Designing a minibinder for a bacterial ketosteroid isomerase-like protein

How can a small helical protein hold on to a surface built mostly from beta strands? This site on a bacterial ketosteroid isomerase-like protein mixes aliphatic and aromatic side chains with polar and charged ones. Covering nonpolar surface is generally favorable, but stripping water from a polar group costs energy unless it finds a new partner.

Target sequence: MPERSRVDAFVATVVSGDHVKAITDFYHENASMQEPGKEPRRGRDLLENHEQNTLDRLERMYTHPARAVLIDGDNVVIQWVFDATAKDGVTRRLEELALQRWQGDRIIEERFFYDTASAWTVVQP

Starting binder: MSPFAEILRFAVRLYERGNYEQFLELMETLARFRIYDEFARQLREAEDARSYYRAAVRFLRREEER

The predicted pose of the binder on its target:
Amino acid sequence: MPERSRVDAFVATVVSGDHVKAITDFYHENASMQEPGKEPRRGRDLLENHEQNTLDRLERMYTHPARAVLIDGDNVVIQWVFDATAKDGVTRRLEELALQRWQGDRIIEERFFYDTASAWTVVQP
Amino acid sequence: MSPFAEILRFAVRLYERGNYEQFLELMETLARFRIYDEFARQLREAEDARSYYRAAVRFLRREEER
């Protein structure tokens, strides 16, 4: 099971905006990420490239402080809120839960859970 | 097992270990997500941790019976 301090370091990296570095430093080489209803993406290199491509399409991504960071054995649940600002200036918000399974001090499996009806809704300044 | 059911099992373990604050935070988040309309409505009507816990256990029993 991961130490709380290790999980907190992961959360801090994501909140700082270093999303690709979070994958590099905290995911296992063979780790997977799965969006609701899709096949998982597998392999840390693929996850890094996918994340970089996502960020490249945006003007910016703001990660709110995690609203929950919950640990039970090897399993971690994190409640995230992201504000993604497109290049046209429109900001959309996603609230999601990340369900993670850790193997030692690195994540081996992550599945995301969110309400697709409210995902990426426009937020007013 | 679906990601939703795994999150609920995680929540049930929090309650059973006495981690009520974390349990409530997770259950209130799930209630906002409006997933499985009837279950989400039951969660929004819950008034305390015990009510959330009973709803979660009931849902998980139904999942196991399928």

The binder has 66 residues, and every residue numbered 67 or higher belongs to the target. All structures and binding effects described here are computed predictions, not laboratory measurements. Each mutant is made from the incumbent, the best design so far, and compared with it.

What does P3A/R17K do in the binder's first helix?

Prediction: Binding is improved, and this mutant becomes the incumbent. Pro3 only grazes target Leu99 and Arg111, whereas Ala3 rests against Arg111. Lys17 keeps the salt bridge that arginine made with Asp72. Alanine may seat the helix more closely, but the two changes cannot be separated.

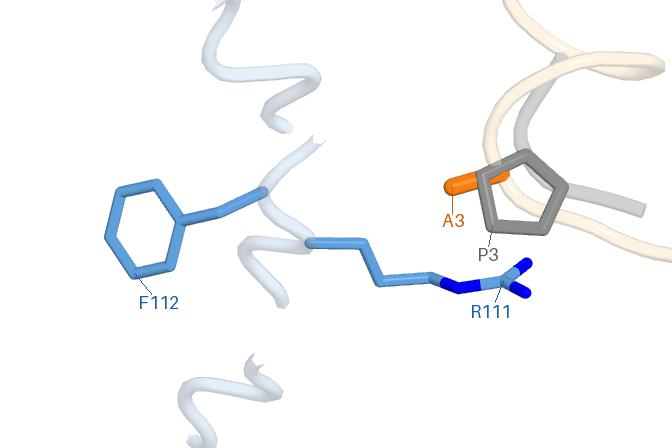
P3A near target Arg111 and Phe112, with the old side chain gray, the new one orange and target residues blue. Each close-up shows one of several predicted models, with close polar atoms joined by dashes; a bond that most other predictions lack is treated as absent in the text.

How does F4W/T29K fare?

Prediction: It ranks worse. Trp4 has less contact with target Phe113 than Phe4 had. In the second helix, Lys29 retains a hydrogen bond to Gln79 but leaves Leu97. Met1, Glu6 and Leu30 also lose contacts, suggesting that the larger side chains disturb the wider fit.

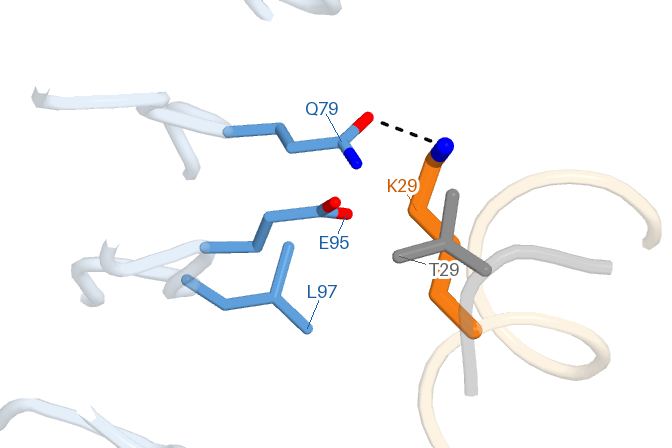
T29K beside target Gln79, Glu95 and Leu97.

What happens with F33G, in the loop after the second helix?

Prediction: Binding is reduced. Phe33 lies against target Leu97 and Phe113, while glycine makes no lasting contact. Leu30 also parts from Leu97. New contacts from Arg34 to Asp115 and Ile35 to Tyr114 apparently cannot replace the nonpolar surface that the ring covered.

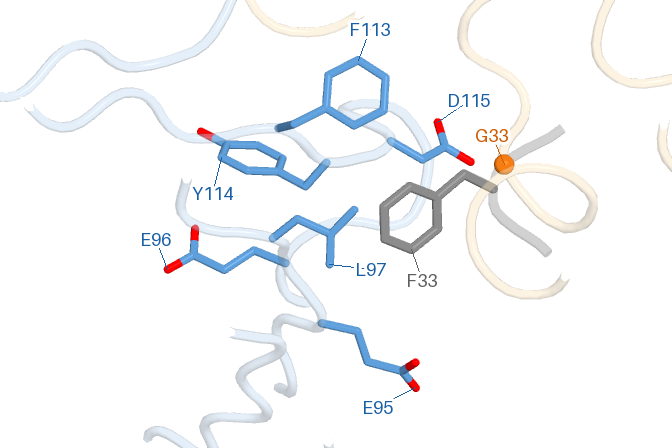
F33G with target residues including Leu97, Phe113 and Asp115.

What is the effect of M1V/R32M?

Prediction: Binding is essentially unchanged, so the incumbent stays. Val1 preserves the hydrogen bond to target Arg111, which uses the binder's backbone. Met32 gives up a salt bridge to Glu95 but also removes a positive charge near Arg67, and these effects may cancel. Glu6 loses its salt bridge to Arg111 as well.

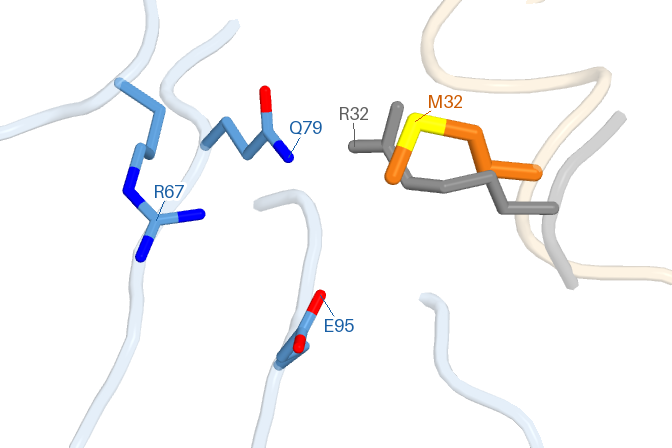
R32M near target Arg67, Gln79 and Glu95.

Where does L14K/E25A rank?

Prediction: It comes out behind. Leu14, in the first helix, brushes target Leu70, whereas Lys14 hydrogen-bonds to the backbone of Ile71. Ala25, in the second, drops glutamate's faint contact with Arg67 and Ala68. The binder shifts, so the new bond may come at the expense of the overall fit.

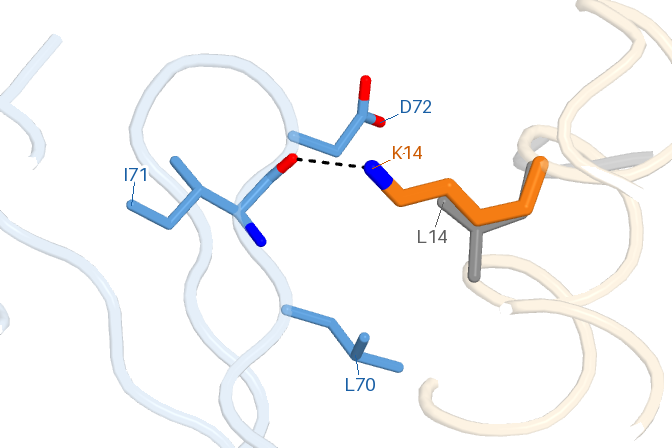
L14K beside target Leu70, Ile71 and Asp72.

What follows from R32G/F33Q?

Prediction: This is a loss. Gly32 has neither arginine's attraction to target Glu95 nor its repulsion from Arg67. Gln33 still meets Phe113, but both it and Leu26 lose Leu97. Since removing Arg32 was tolerated earlier, the missing ring is the likelier cause, though glycine could also loosen the helix.

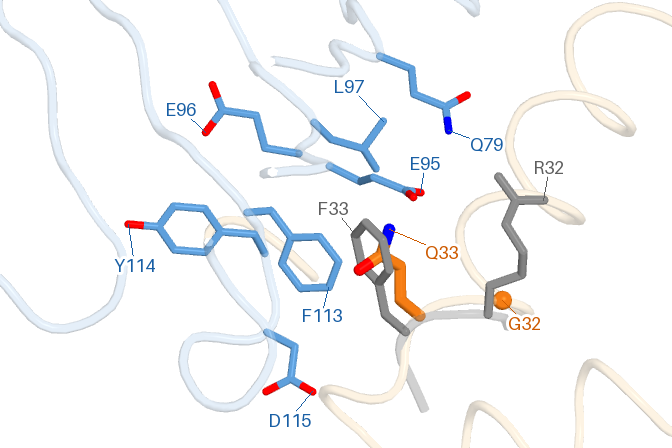
R32G/F33Q with target residues including Glu95, Leu97 and Phe113.

How does the design respond to F4Q/L26W?

Prediction: Binding is greatly reduced. In the incumbent, Phe4 contacts target Phe113, and Leu26 in the second helix contacts Leu70 and Leu97. The mutant cannot be placed reliably on the target, so its contacts are unknown. A lost aromatic contact and crowding by tryptophan are both plausible.

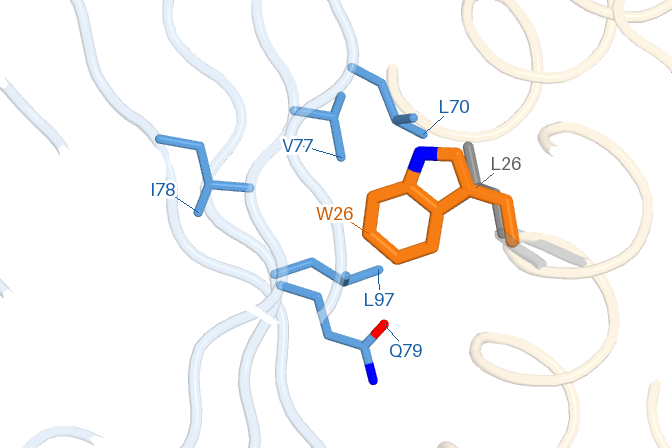
L26W near target Leu70, Val77 and Leu97, with the mutant laid onto the earlier design's pose.

What does T29A/S51A bring?

Prediction: It comes out ahead and becomes the incumbent. Ala29 only skims target Gln79, giving up threonine's hydrogen bond there and its contact with Leu97, which Leu26 also loses. Position 51, in the fourth helix, has no lasting target contact before or after. The contacts do not explain the gain, though alanine's preference for helices might.

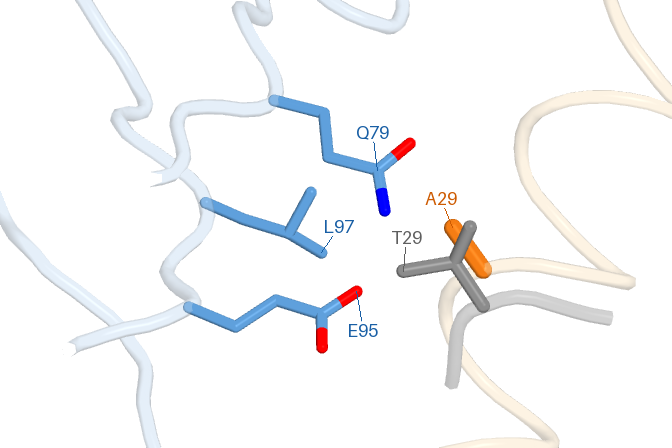
T29A beside target Gln79, Glu95 and Leu97.

How does F4I/K17I compare?

Prediction: It ranks far worse. Neither isoleucine engages the target, so the ring contact with Phe113 and the lysine's salt bridge to Asp72 both disappear. Ala3, Ile7 and Phe10 lose Arg111, Leu99 and Ile71 respectively, as though the first helix loosens along its length.

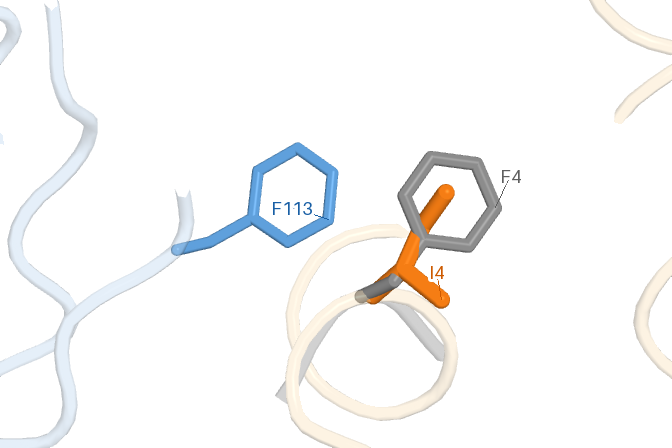
F4I next to target Phe113.

What does F33W do to the loop?

Prediction: The loss is large. Phe33 here spans target Glu95, Leu97, Phe113 and Tyr114. Trp33 meets Glu95, Glu96 and Leu97 but leaves both aromatic partners. Taken with glycine and glutamine, this suggests that the position needs a nonpolar group of about phenylalanine's size and shape.

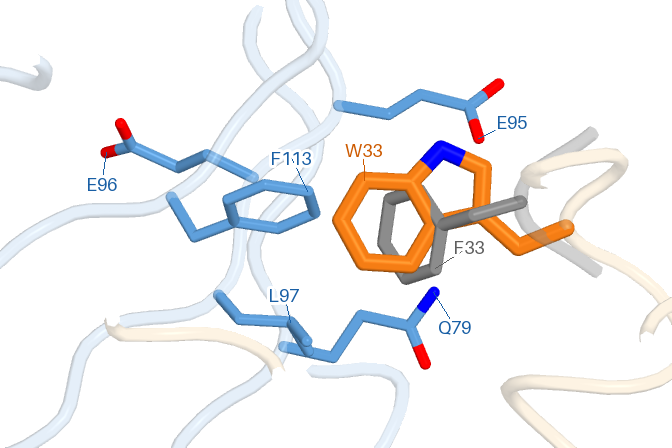
F33W near target Glu95, Leu97 and Phe113, with the old binder laid onto the new pose.

What comes of the charge reversal E25R?

Prediction: It ranks about level and is not kept. Glutamate and arginine both lean on target Ala68, and neither forms a salt bridge, which may be why the sign of the charge matters little.

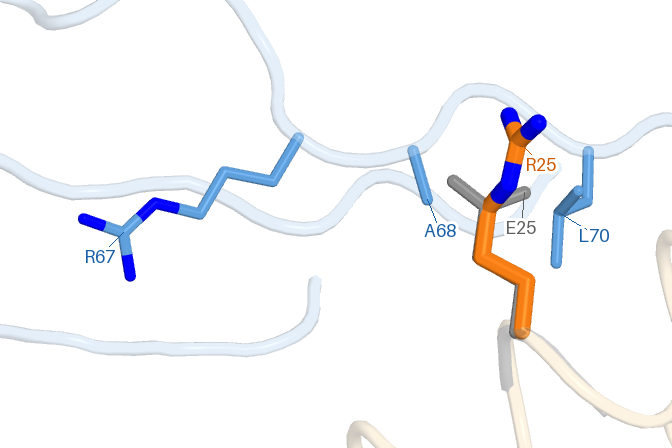
E25R beside target Arg67, Ala68 and Leu70.

How does the loop change I35T fare?

Prediction: Binding is improved, giving a new incumbent. Ile35 lies against target Phe113 and Asp115. Thr35 keeps the Phe113 contact and hydrogen-bonds to Asp115 through both side chain and backbone. Asp115 also gains a backbone hydrogen bond from Arg34 and contact with Phe33, although Ile7 leaves Phe113. Threonine is branched like isoleucine, but its hydroxyl probably makes it a better neighbor for a carboxylate.

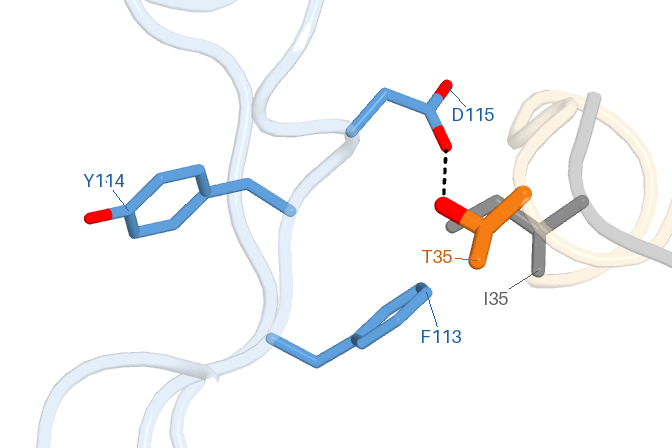
I35T beside target Phe113, Tyr114 and Asp115.

What is the result of K17T/A29L?

Prediction: Binding is about the same, and the incumbent remains. Thr17 gives up lysine's salt bridge to target Asp72 and makes no lasting contact of its own. Leu29 rests against Gln79, whereas Ala29 only grazes Gln79 and Leu97. The closer packing may offset the lost salt bridge, or neither change may matter much.

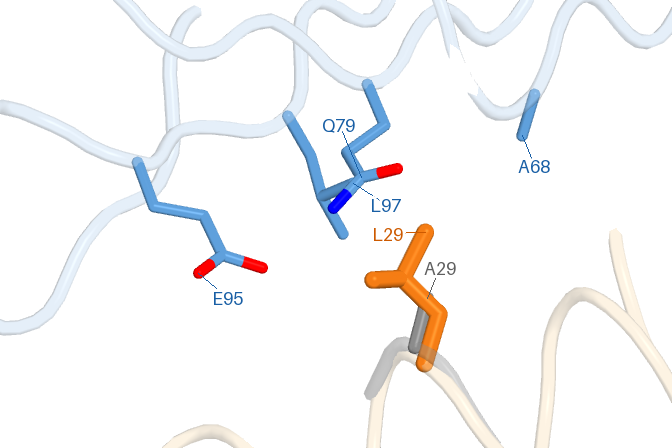
A29L with target residues including Gln79, Glu95 and Leu97.

What happens with A3P/F4M?

Prediction: It falls far behind. The restored proline touches target Arg111 and Phe113, but Met4 scarcely reaches the ring that Phe4 rested on. Glu6 and Ile7 regain contacts, while in the loop Phe33 loses Glu95 and Thr35 loses Phe113. Either change could be responsible.

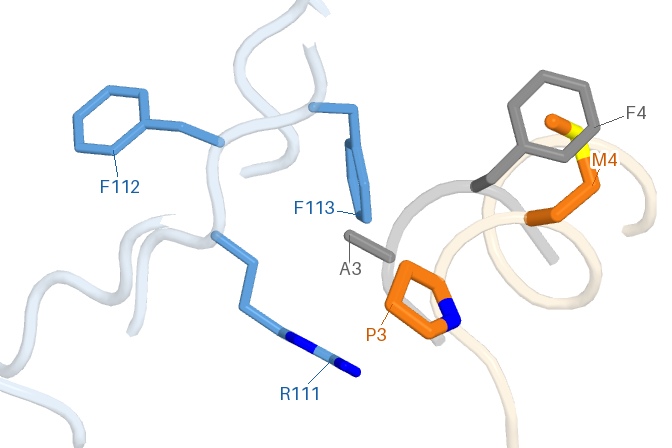
A3P/F4M near target Arg111, Phe112 and Phe113.

Where does F4W/F10W land?

Prediction: It ranks much worse. Phe10, in the first helix, normally covers target Leu70, Ile71, Asp72, Asn75, Val76 and Val77. The mutant docks differently, with Trp10 over the region around Leu97 and Phe113, and Trp4 on Leu70 instead of Phe113. The larger rings may not fit the original arrangement.

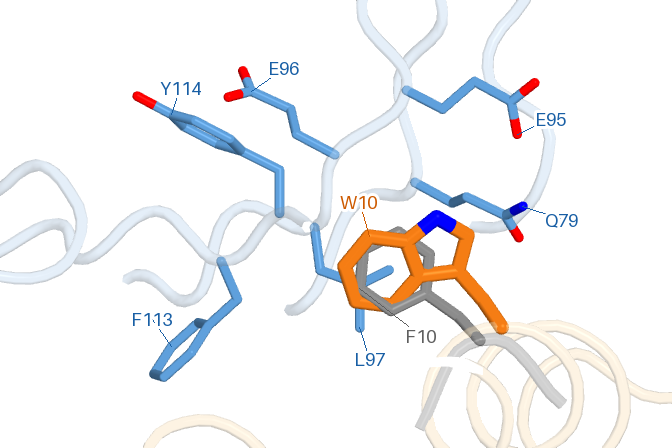
F10W with target residues including Gln79, Leu97 and Phe113, with the old binder laid onto the new pose.

What is the effect of T35F?

Prediction: Binding is sharply reduced. Phe35 still touches target Phe113, and Ile7 returns to it, but threonine's hydrogen bonds to Asp115 vanish, as do the links from Phe33 and Arg34 to that aspartate. This supports the idea that position 35 helps through polar bonding.

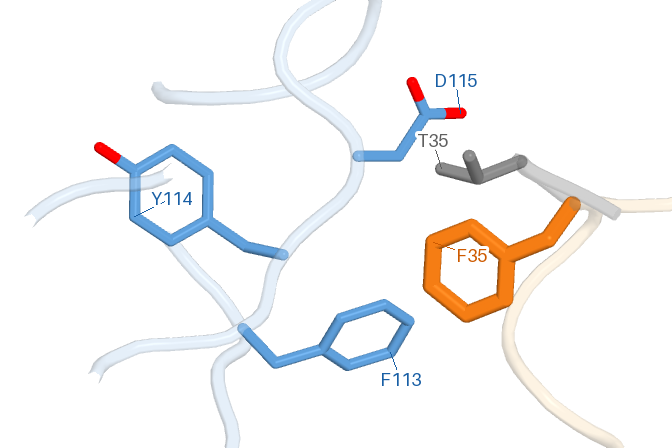
T35F beside target Phe113, Tyr114 and Asp115.

How does A3Q compare?

Prediction: It brings a large loss. Gln3 contacts target Arg111 as alanine does. Glu6 gains a salt bridge to Arg111 and Ile7 meets Phe113, while Phe33 loses Glu96. These contacts do not account for so large a drop, though a small side chain may simply fit best here.

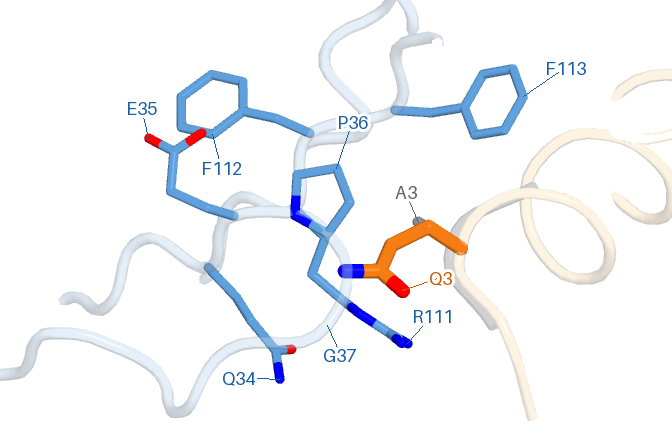
A3Q with target residues including Arg111, Phe112 and Phe113.

The best design carries P3A/R17K/T29A/I35T/S51A. It ranks far above the start in predicted binding, and its interface is modelled with confidence.

Final binder: MSAFAEILRFAVRLYEKGNYEQFLELMEALARFRTYDEFARQLREAEDARAYYRAAVRFLRREEER

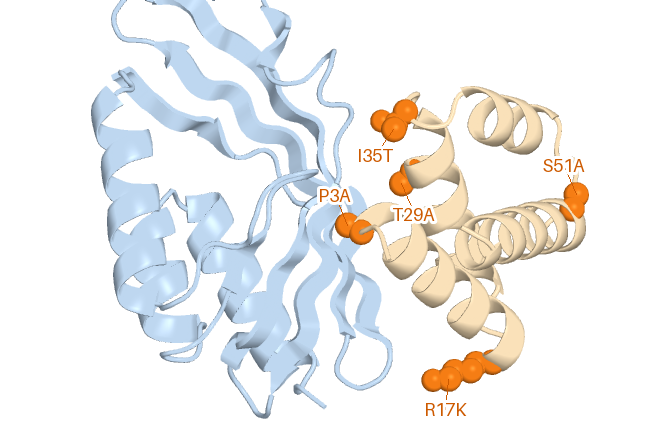
The final complex, with the target pale blue, the binder pale orange and side chains that differ from the start as orange spheres.

The predictions favor a nonpolar core with polar partners around it. Binder Phe10 covers the strands around target Leu70 and Val77, Ile7 meets Val77, Leu97 and Leu99, and Leu26 and Leu30 rest on Leu70 and Leu97 respectively. Phe4 and Phe33 both engage Phe113. The case for phenylalanine is clearest at 33, where single changes in either direction of size lose ground. Every mutant replacing Phe4 also ranks worse, but each carries a second change.

Around this core, the predictions favor threonine at binder position 35 to hydrogen-bond with target Asp115, and alanine at 3 against Arg111. Arg13 and Lys17 pair with Asp72, and Arg32 with Glu95, although mutants lacking Lys17 or Arg32 can rank level. Position 25 accepts either charge, and 29 appears not to need a hydrogen bond. The changes to avoid are removing or enlarging the ring at 33, putting phenylalanine at 35 or glutamine at 3 and, on the weaker evidence of paired changes, introducing tryptophan at 4, 10 or 26.